# Minibinder variants against a Calx-beta domain-containing protein

The surface that this minibinder covered on its target, a Calx-beta domain-containing protein, was largely hydrophobic. It took in a helix near the N-terminus, the face of several strands and the neighbouring loops, with a few charged side chains at the edges.

Target sequence: MIPQQLIDALKKVFAFSDDKLKVTNPDLSLSSNGNLKVVSIPEKSTEQVFTSKSIAANSSADFTVSNEYSAVIVTVKASYDASATAGVRVRWLYSPDNSNFDSVEDAESAGNYEDLTFSAGETRQRTVLIPIFKKYTKVQIVNLDGSASVTVDVWKTLLR

Starting binder, 64 residues in three helices: MTEEEYREIFRVLRKIIKAMNDGENVDEDELEGHLRELKDFVRKSTDPVAALRLIFAVLFALIN

Predicted complex (target, then binder):
């Protein structure tokens, strides 16, 4: 969830402020009233890929995205067991052919992961942006805990 | 847009998302700085319309 502060900053920087940008922004496509929303929101598609999915300790739940999209936004709502001591990693592996994927070691050394905020016994929701640079991208929702399972709801938002 | 342009835009977008994920005390000046960097990338891009569409697609997906 984005705080109002991001909305306010966005309006300020991208000429949602009224008069200055309407007059002085020749390089951007603007609506008739000067809004950079430009009435035209880029195409997106949101789908829930996992519903109340239990992921065992040291295991993952995976899905793959093709390069007909430029990016995927992954939202994970994780319900952590009270005994858990580690949380969820979102990791992604690239592949040219949907068979030969980056190894986990190579993907992680390249920084192709995000560790989500963890709170034992609580439910937390976090969002990750993943660029789709190769023909196939496998997204892994990884439970880093060595003993406790985690229950996740996961949505993907595909961006063209 | 080139792959390098995508990587740079994504780098800044990831900073924004991390700040929002952590942020009870989001620094508005920091957010503005990241957004101005994105605006500069749009101005320099080989395809400014595509750059804008990517940026707003991500940001509006986060708002909604």
């Amino acid at each position: 969830m984005i705080p109002q502060q991001l909305i306010d900053a966005l309006k300020k920087v991208f000429a949602f402020s009224d008069d200055k940008l309407k007059v002085t922004n020749p390089d951007l496509s603007l609506s008739s009233n000067g809004n950079l929303k430009v009435v035209s929101i880029p195409e997106k598609s949101t789908e829930q890929v996992f519903t109340s999915k239990s992921i065992a300790a040291n295991s993952s739940a995976d899905f793959t995205v093709s390069n007909e999209y430029s990016a995927v936004i992954v939202t994970v709502k994780a319900s952590y067991d009270a005994s858990a001591t580690a949380g969820v990693r979102v990791r992604w592996l690239y592949s040219p052919d949907n068979s030969n994927f980056d190894s986990v070691e190579d993907a992680e050394s390249a920084g192709n992961y995000e560790d989500l905020t963890f709170s034992a016994g609580e439910t937390r929701q976090r969002t990750v942006l993943i660029p789709i640079f190769k023909k196939y991208t496998k997204v892994q929702i990884v439970n880093l805990d060595g003993s406790a399972s985690v229950t996740v709801d996961v949505w993907k938002t595909l961006l063209r | 847009m080139t792959e390098e342009e995508y990587r740079e835009i994504f780098r800044v977008l990831r900073k924004i998302i991390k700040a929002m994920n952590d942020g009870e005390n989001v620094d508005e000046d920091e957010l503005e700085g990241h957004l101005r960097e994105l605006k500069d990338f749009v101005r320099k891009s080989t395809d400014p319309v595509a750059a804008l569409r990517l940026i707003f697609a991500v940001l509006f997906a986060l708002i909604n």

Binder helix 1 lay along the strands, near target Thr127 and Leu129, and reached the loop residue Phe133. Helix 2 met the target helix around Ala9 and Val13, while helix 3 touched both regions. Every structure here was predicted, and every outcome was computed from those structures rather than measured. Each step edited the binder and was compared with the parent, the best design up to that point.

## Leu35Val/Phe56Trp

Leu35 in helix 2 rested against target Ala9, Leu10, Val13 and Phe14, and Phe56 in helix 3 against target Leu10, Phe14, Phe16 and Leu36. With the first shortened and the second enlarged, predicted affinity was about the same, and the parent stayed. Val35 kept the same partners, whereas Trp56 lay against target Leu21 and Pro42 instead. The region seemed to accept other hydrophobic shapes, although opposing effects could have cancelled.

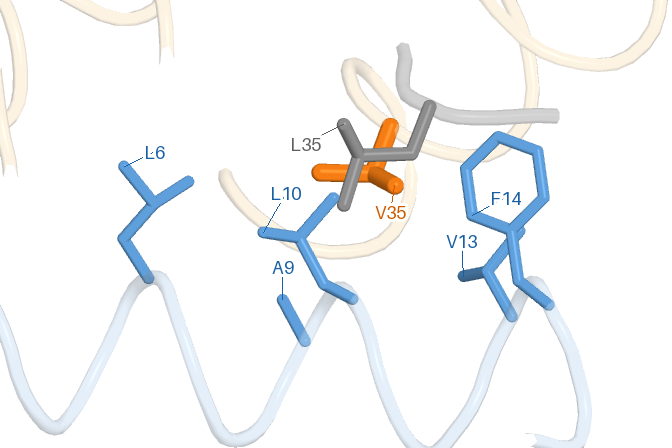
Leu35Val, with the old side chain in gray, the new one in orange, and target Leu6, Ala9, Leu10, Val13 and Phe14 in blue. In every panel, a dashed line is a polar contact in that particular model; the text follows the consensus of the predictions, so the two can differ.

## Leu62Gln

This step put a polar amide in place of Leu62, a helix 3 residue touching target Thr127. The variant ranked level with the parent and was not kept. Gln62 only grazed target Leu6, Ile73 and Thr127, suggesting that the leucine contact had contributed little.

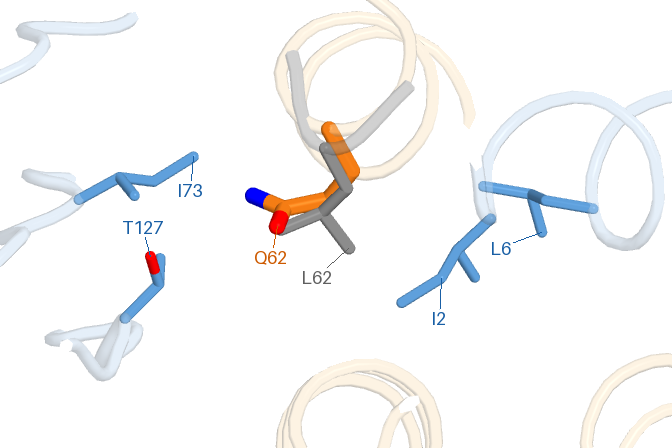
Leu62Gln beside target Ile2, Leu6, Ile73 and Thr127.

## Arg43Lys

Arg43 in helix 2, which formed a salt bridge with target Asp27, became lysine. The modelled interaction hardly changed, so arginine stayed. Lys43 found no steady partner, but binder Arg53 paired with target Asp27 and may have compensated.

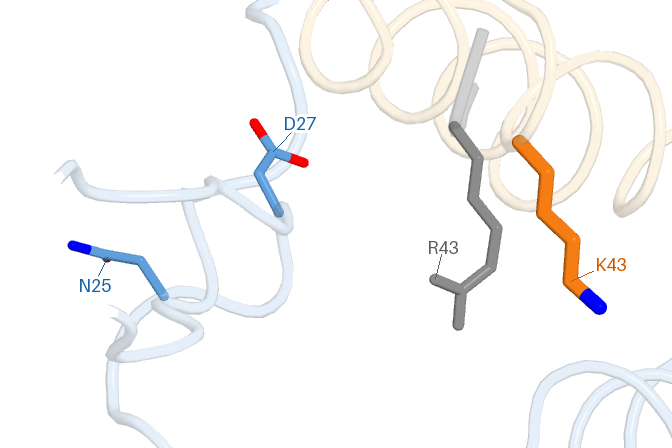
Arg43Lys near target Asn25 and Asp27.

## Phe56Val

Valine replaced the Phe56 ring that sat among target Leu10, Phe14, Phe16 and Leu36. The predicted effect was neutral, and the parent was retained. Val56 touched target Leu28 instead, so a large aromatic group appeared dispensable here despite its extensive packing.

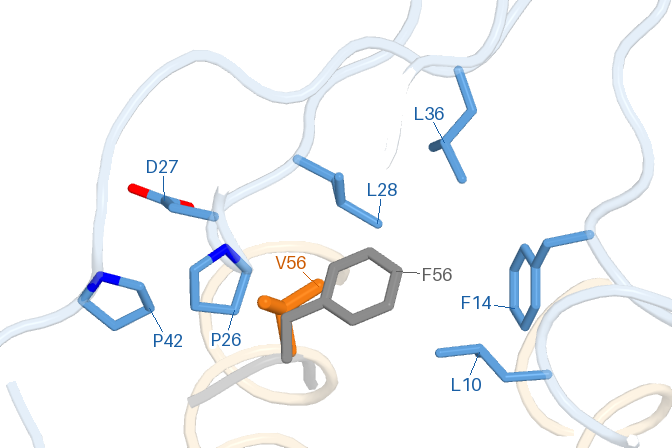
Phe56Val with target residues including Leu10, Phe14, Leu28 and Leu36.

## Lys18Arg

Lys18 in helix 1, salt-bridged to target Glu114, was exchanged for arginine. The two designs were comparable by the score, and the edit was set aside. Arg18 made the same bridge, as might be expected when one long, positive side chain replaces another.

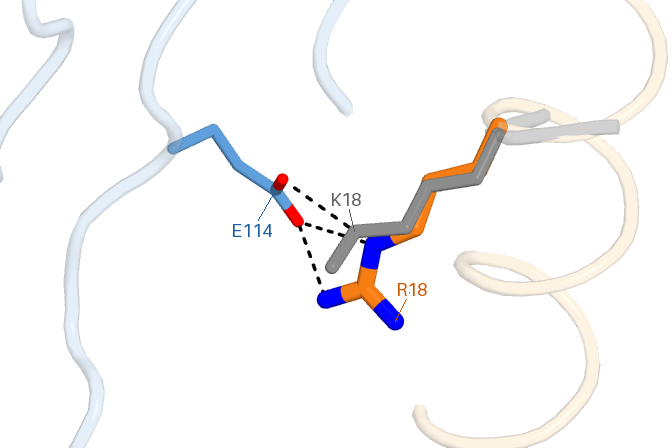
Lys18Arg opposite target Glu114.

## Tyr6Arg

Tyr6, near the start of helix 1, only brushed target Phe133. With arginine there, predicted affinity was far higher, and the variant became the parent.

Arg6 lay against target Phe133 and hydrogen-bonded to the backbone of target Ser70 and Ile132. Arginine has a long, flexible stem and a tip that donates hydrogen bonds, which probably let it reach carbonyls that tyrosine had left unused. Further along the helix, binder Phe10 gained contact with target Phe133, and binder Arg14 bonded to the backbone of target Gly111. Binder Arg53 and Ala57 lost contact with target Pro42.

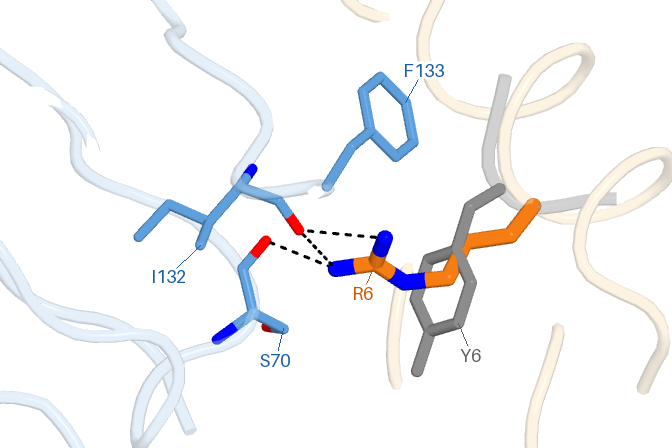
Tyr6Arg beside target Ser70, Ile132 and Phe133.

## Phe56Lys

In the new parent, Phe56 touched target Leu10, Phe14, Phe16, Leu28 and Leu36. Lysine in its place ranked worse and was dropped. Lys56 hydrogen-bonded to the backbone of target Asp27 and touched target Leu28 and Pro42. Since valine had been tolerated in the earlier parent, the likely cost was placing a charge by a hydrophobic patch, more than losing the ring.

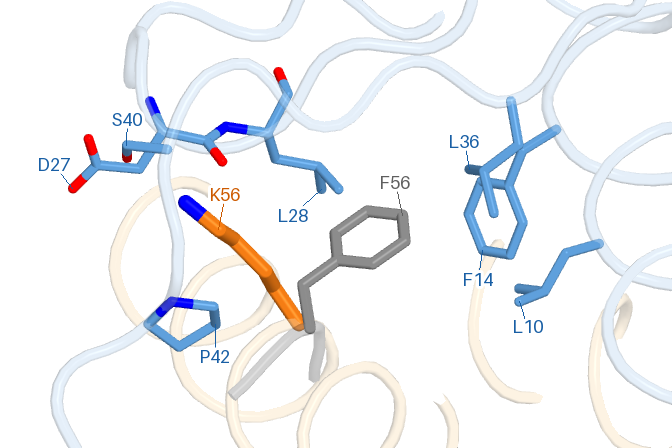
Phe56Lys with target residues including Leu10, Phe14, Asp27, Leu28 and Pro42.

## Phe10Gln

Glutamine was substituted for Phe10, which sat in helix 1 against target Ala71, Leu129, Pro131 and Phe133. The modelled interaction became far weaker, and the parent stood. The binder could no longer be placed reliably, so no new contacts could be read. A flexible polar amide was presumably a poor substitute for a ring covering this nonpolar patch.

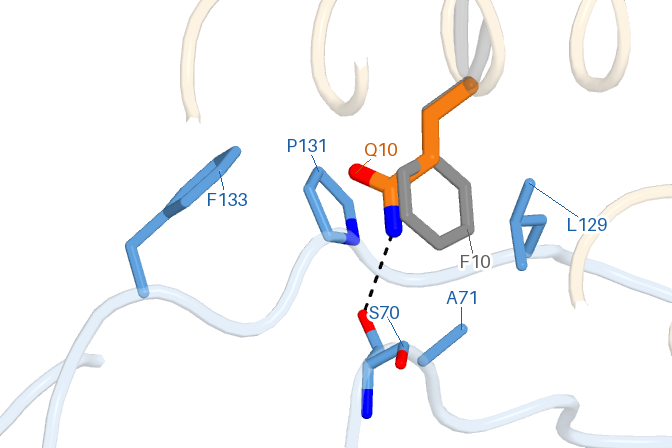
Phe10Gln with target Ser70, Ala71, Leu129, Pro131 and Phe133.

## Arg7Phe

Arg7 in helix 1 leaned on target Phe133. Changing it to phenylalanine made no real difference to the ranking, and arginine was retained. Phe7 touched the same target ring while binder Phe10 lost contact with it, so one contact may simply have displaced another.

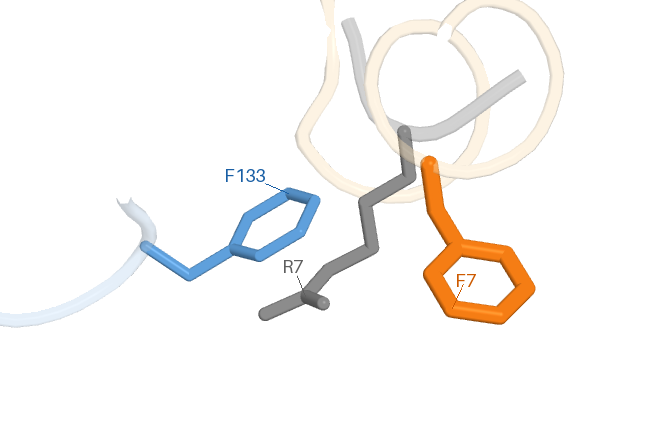
Arg7Phe next to target Phe133.

## Phe10Thr/Leu59Tyr

This step changed both Phe10, on the patch around target Ala71 and Pro131, and Leu59 in helix 3, which touched target Leu6 and Leu10. The predicted effect was strongly negative, and neither edit was kept. No trustworthy arrangement of the complex emerged. Losing the ring would fit the Phe10Gln result, but the bulkier Tyr59 could also have contributed.

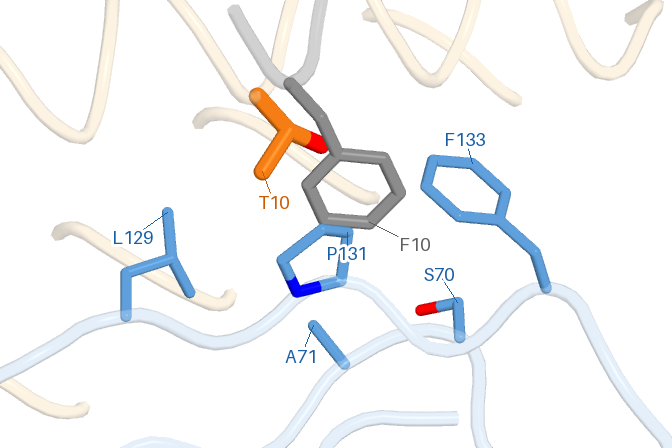
Phe10Thr with target Ser70, Ala71, Leu129, Pro131 and Phe133.

## Ile17Thr

Ile17 in helix 1, resting on target strand residues Thr127 and Leu129, became threonine. The variant was far superior by the score and took over as parent, carrying Arg6 with it.

Thr17 kept both partners and added target Val128, while binder Leu13 lost contact with target Leu129 and binder Leu62 with target Leu6. Threonine is branched like isoleucine but smaller and more polar, and may have fitted more closely against the strand. No hydrogen bond from it to the target was seen, and the contacts did not fully explain so large a gain.

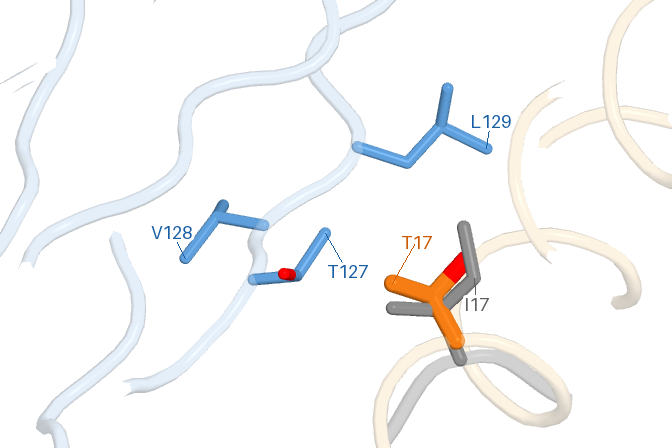
Ile17Thr against target Thr127, Val128 and Leu129.

## Lys18Tyr

Tyrosine replaced Lys18, which lay against target Glu114 and paired with its charge. Predicted affinity held steady, and the parent was unchanged. Tyr18 made only glancing contact with target Glu114 and Asp115, implying that the salt bridge was not essential.

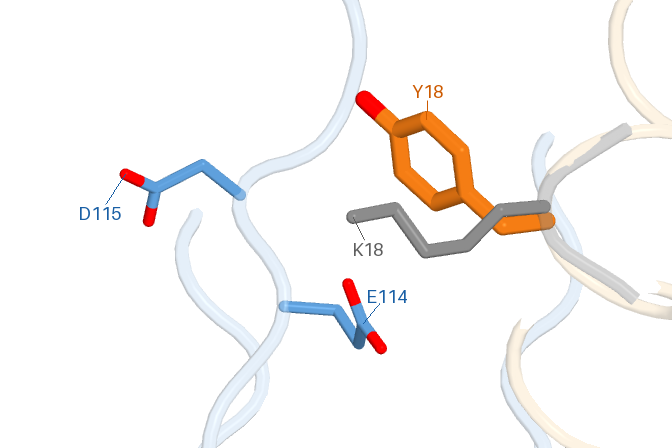
Lys18Tyr near target Glu114 and Asp115.

## Val49Ser

Val49 in helix 3 had no consistent contact with the target. A serine there ranked about equally and was not adopted. It made no lasting contact either, which probably explained the indifference.

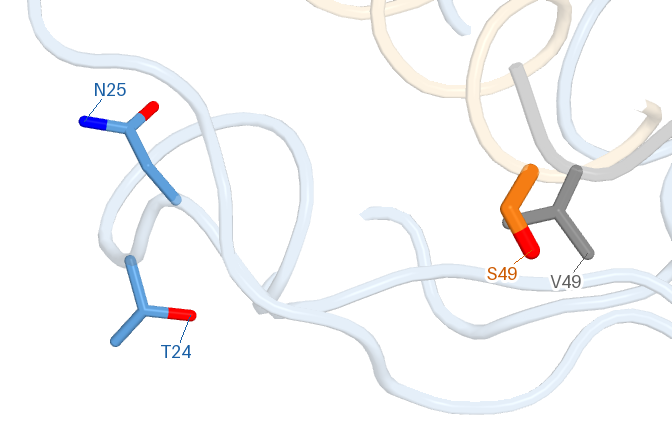
Val49Ser with target Thr24 and Asn25.

## Leu59Ala/Phe60Leu

Two neighbours in helix 3 were made smaller: Leu59, touching target Leu6 and Leu10, and Phe60, touching target Val38. The modelled interaction was about as strong as before, and the parent remained. Ala59 still reached target Leu10, Leu60 met target Ile41, and binder Leu52 gained contact with target Phe14. This face seemed able to repack around smaller nonpolar groups.

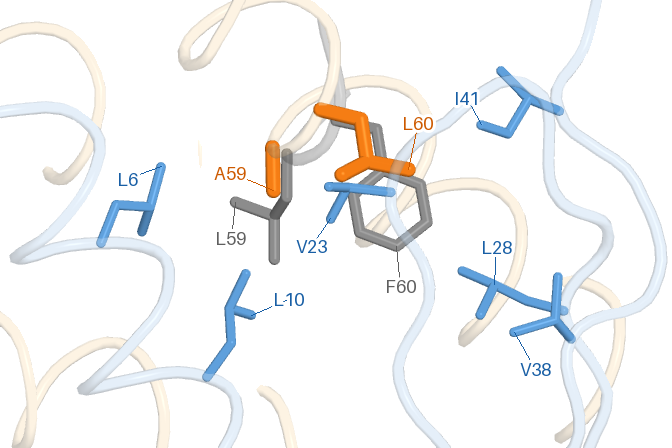
Leu59Ala/Phe60Leu with target residues including Leu6, Leu10, Val38 and Ile41.

## Leu52Arg

Leu52 in helix 3, in contact with target Leu28, became arginine. The predicted effect was negligible, so leucine stayed. Arg52 had no stable target partner, and binder Lys39 lost its packing against target Val13. The new charge may have escaped into solvent at little cost.

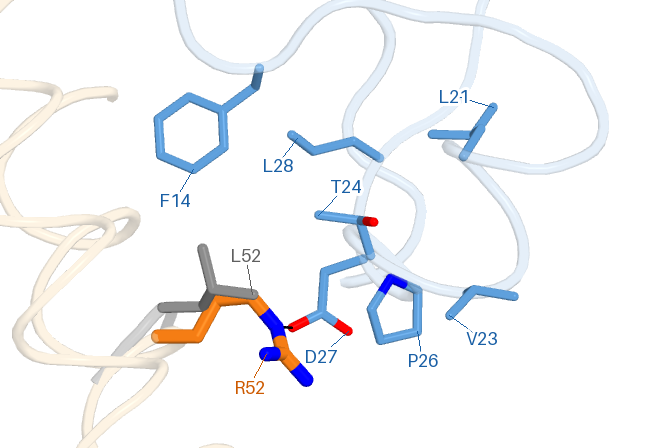
Leu52Arg with target residues including Phe14, Asp27 and Leu28.

## Lys18Arg/Gly23Pro

Lys18, paired with target Glu114, was edited together with Gly23, a loop residue that skimmed target Ile2 and Gln5. The variant ranked better, and both edits were carried forward.

Arg18 and Pro23 kept the contacts of their predecessors, and binder Glu3 gained contact with target Phe133, which left the improvement largely unexplained. Proline may have stiffened the loop after helix 1. However, Lys18Arg had been neutral only in a different parent and Gly23Pro was never tried alone, so neither could be given the credit.

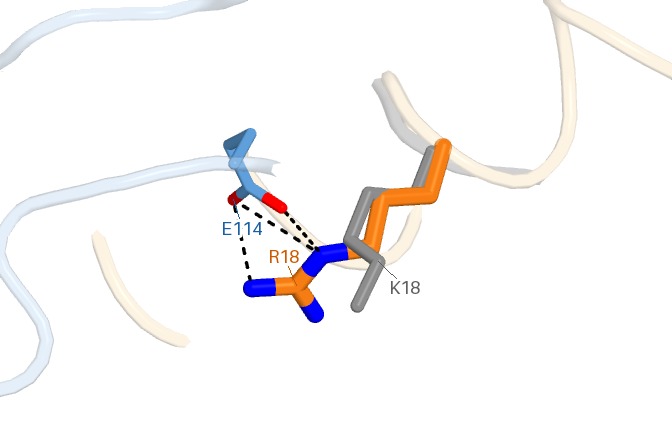
Lys18Arg beside target Glu114.

## Tyr6Arg/Ile17Thr/Lys18Arg/Gly23Pro together

The best design overall combined these four edits. It ranked far better than the start, and its interface was predicted with confidence.

Final sequence: MTEEERREIFRVLRKITRAMNDPENVDEDELEGHLRELKDFVRKSTDPVAALRLIFAVLFALIN

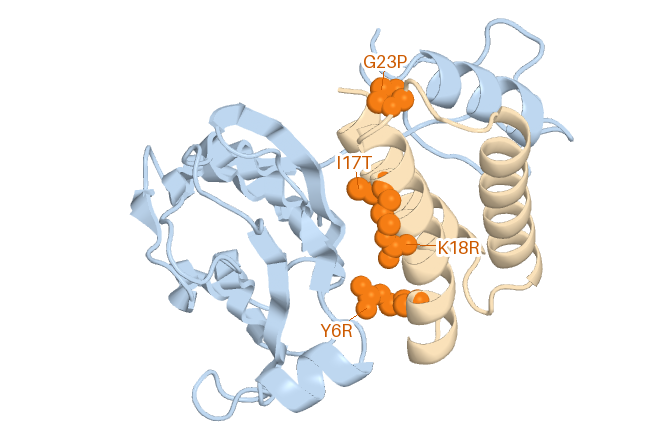
The whole final complex, with the target in pale blue, the binder in pale orange and the side chains that differ from the start as orange spheres.

## What this target wants from a binder

The predictions responded most to binder helix 1. They favored arginine at position 6, reaching the backbone of target Ser70 and Ile132, phenylalanine at 10 over target Ala71, Leu129 and Pro131, and a compact threonine at 17 against the strand. Arg18 with Pro23 was favored as a pair. Binder Arg14 and Asn21 added hydrogen bonds to the target backbone but were never varied.

On the target helix, the best model placed nonpolar binder residues Leu31, Leu35, Phe56, Leu59 and Ile63, flanked by a salt bridge from binder Glu32 to target Lys12. Other nonpolar sizes were tolerated at binder positions 35, 56, 59 and 60, and the edits tried at 7, 43, 49, 52 and 62 mattered little. The predictions argued against replacing binder Phe10 with a polar residue, and against a positive charge at position 56.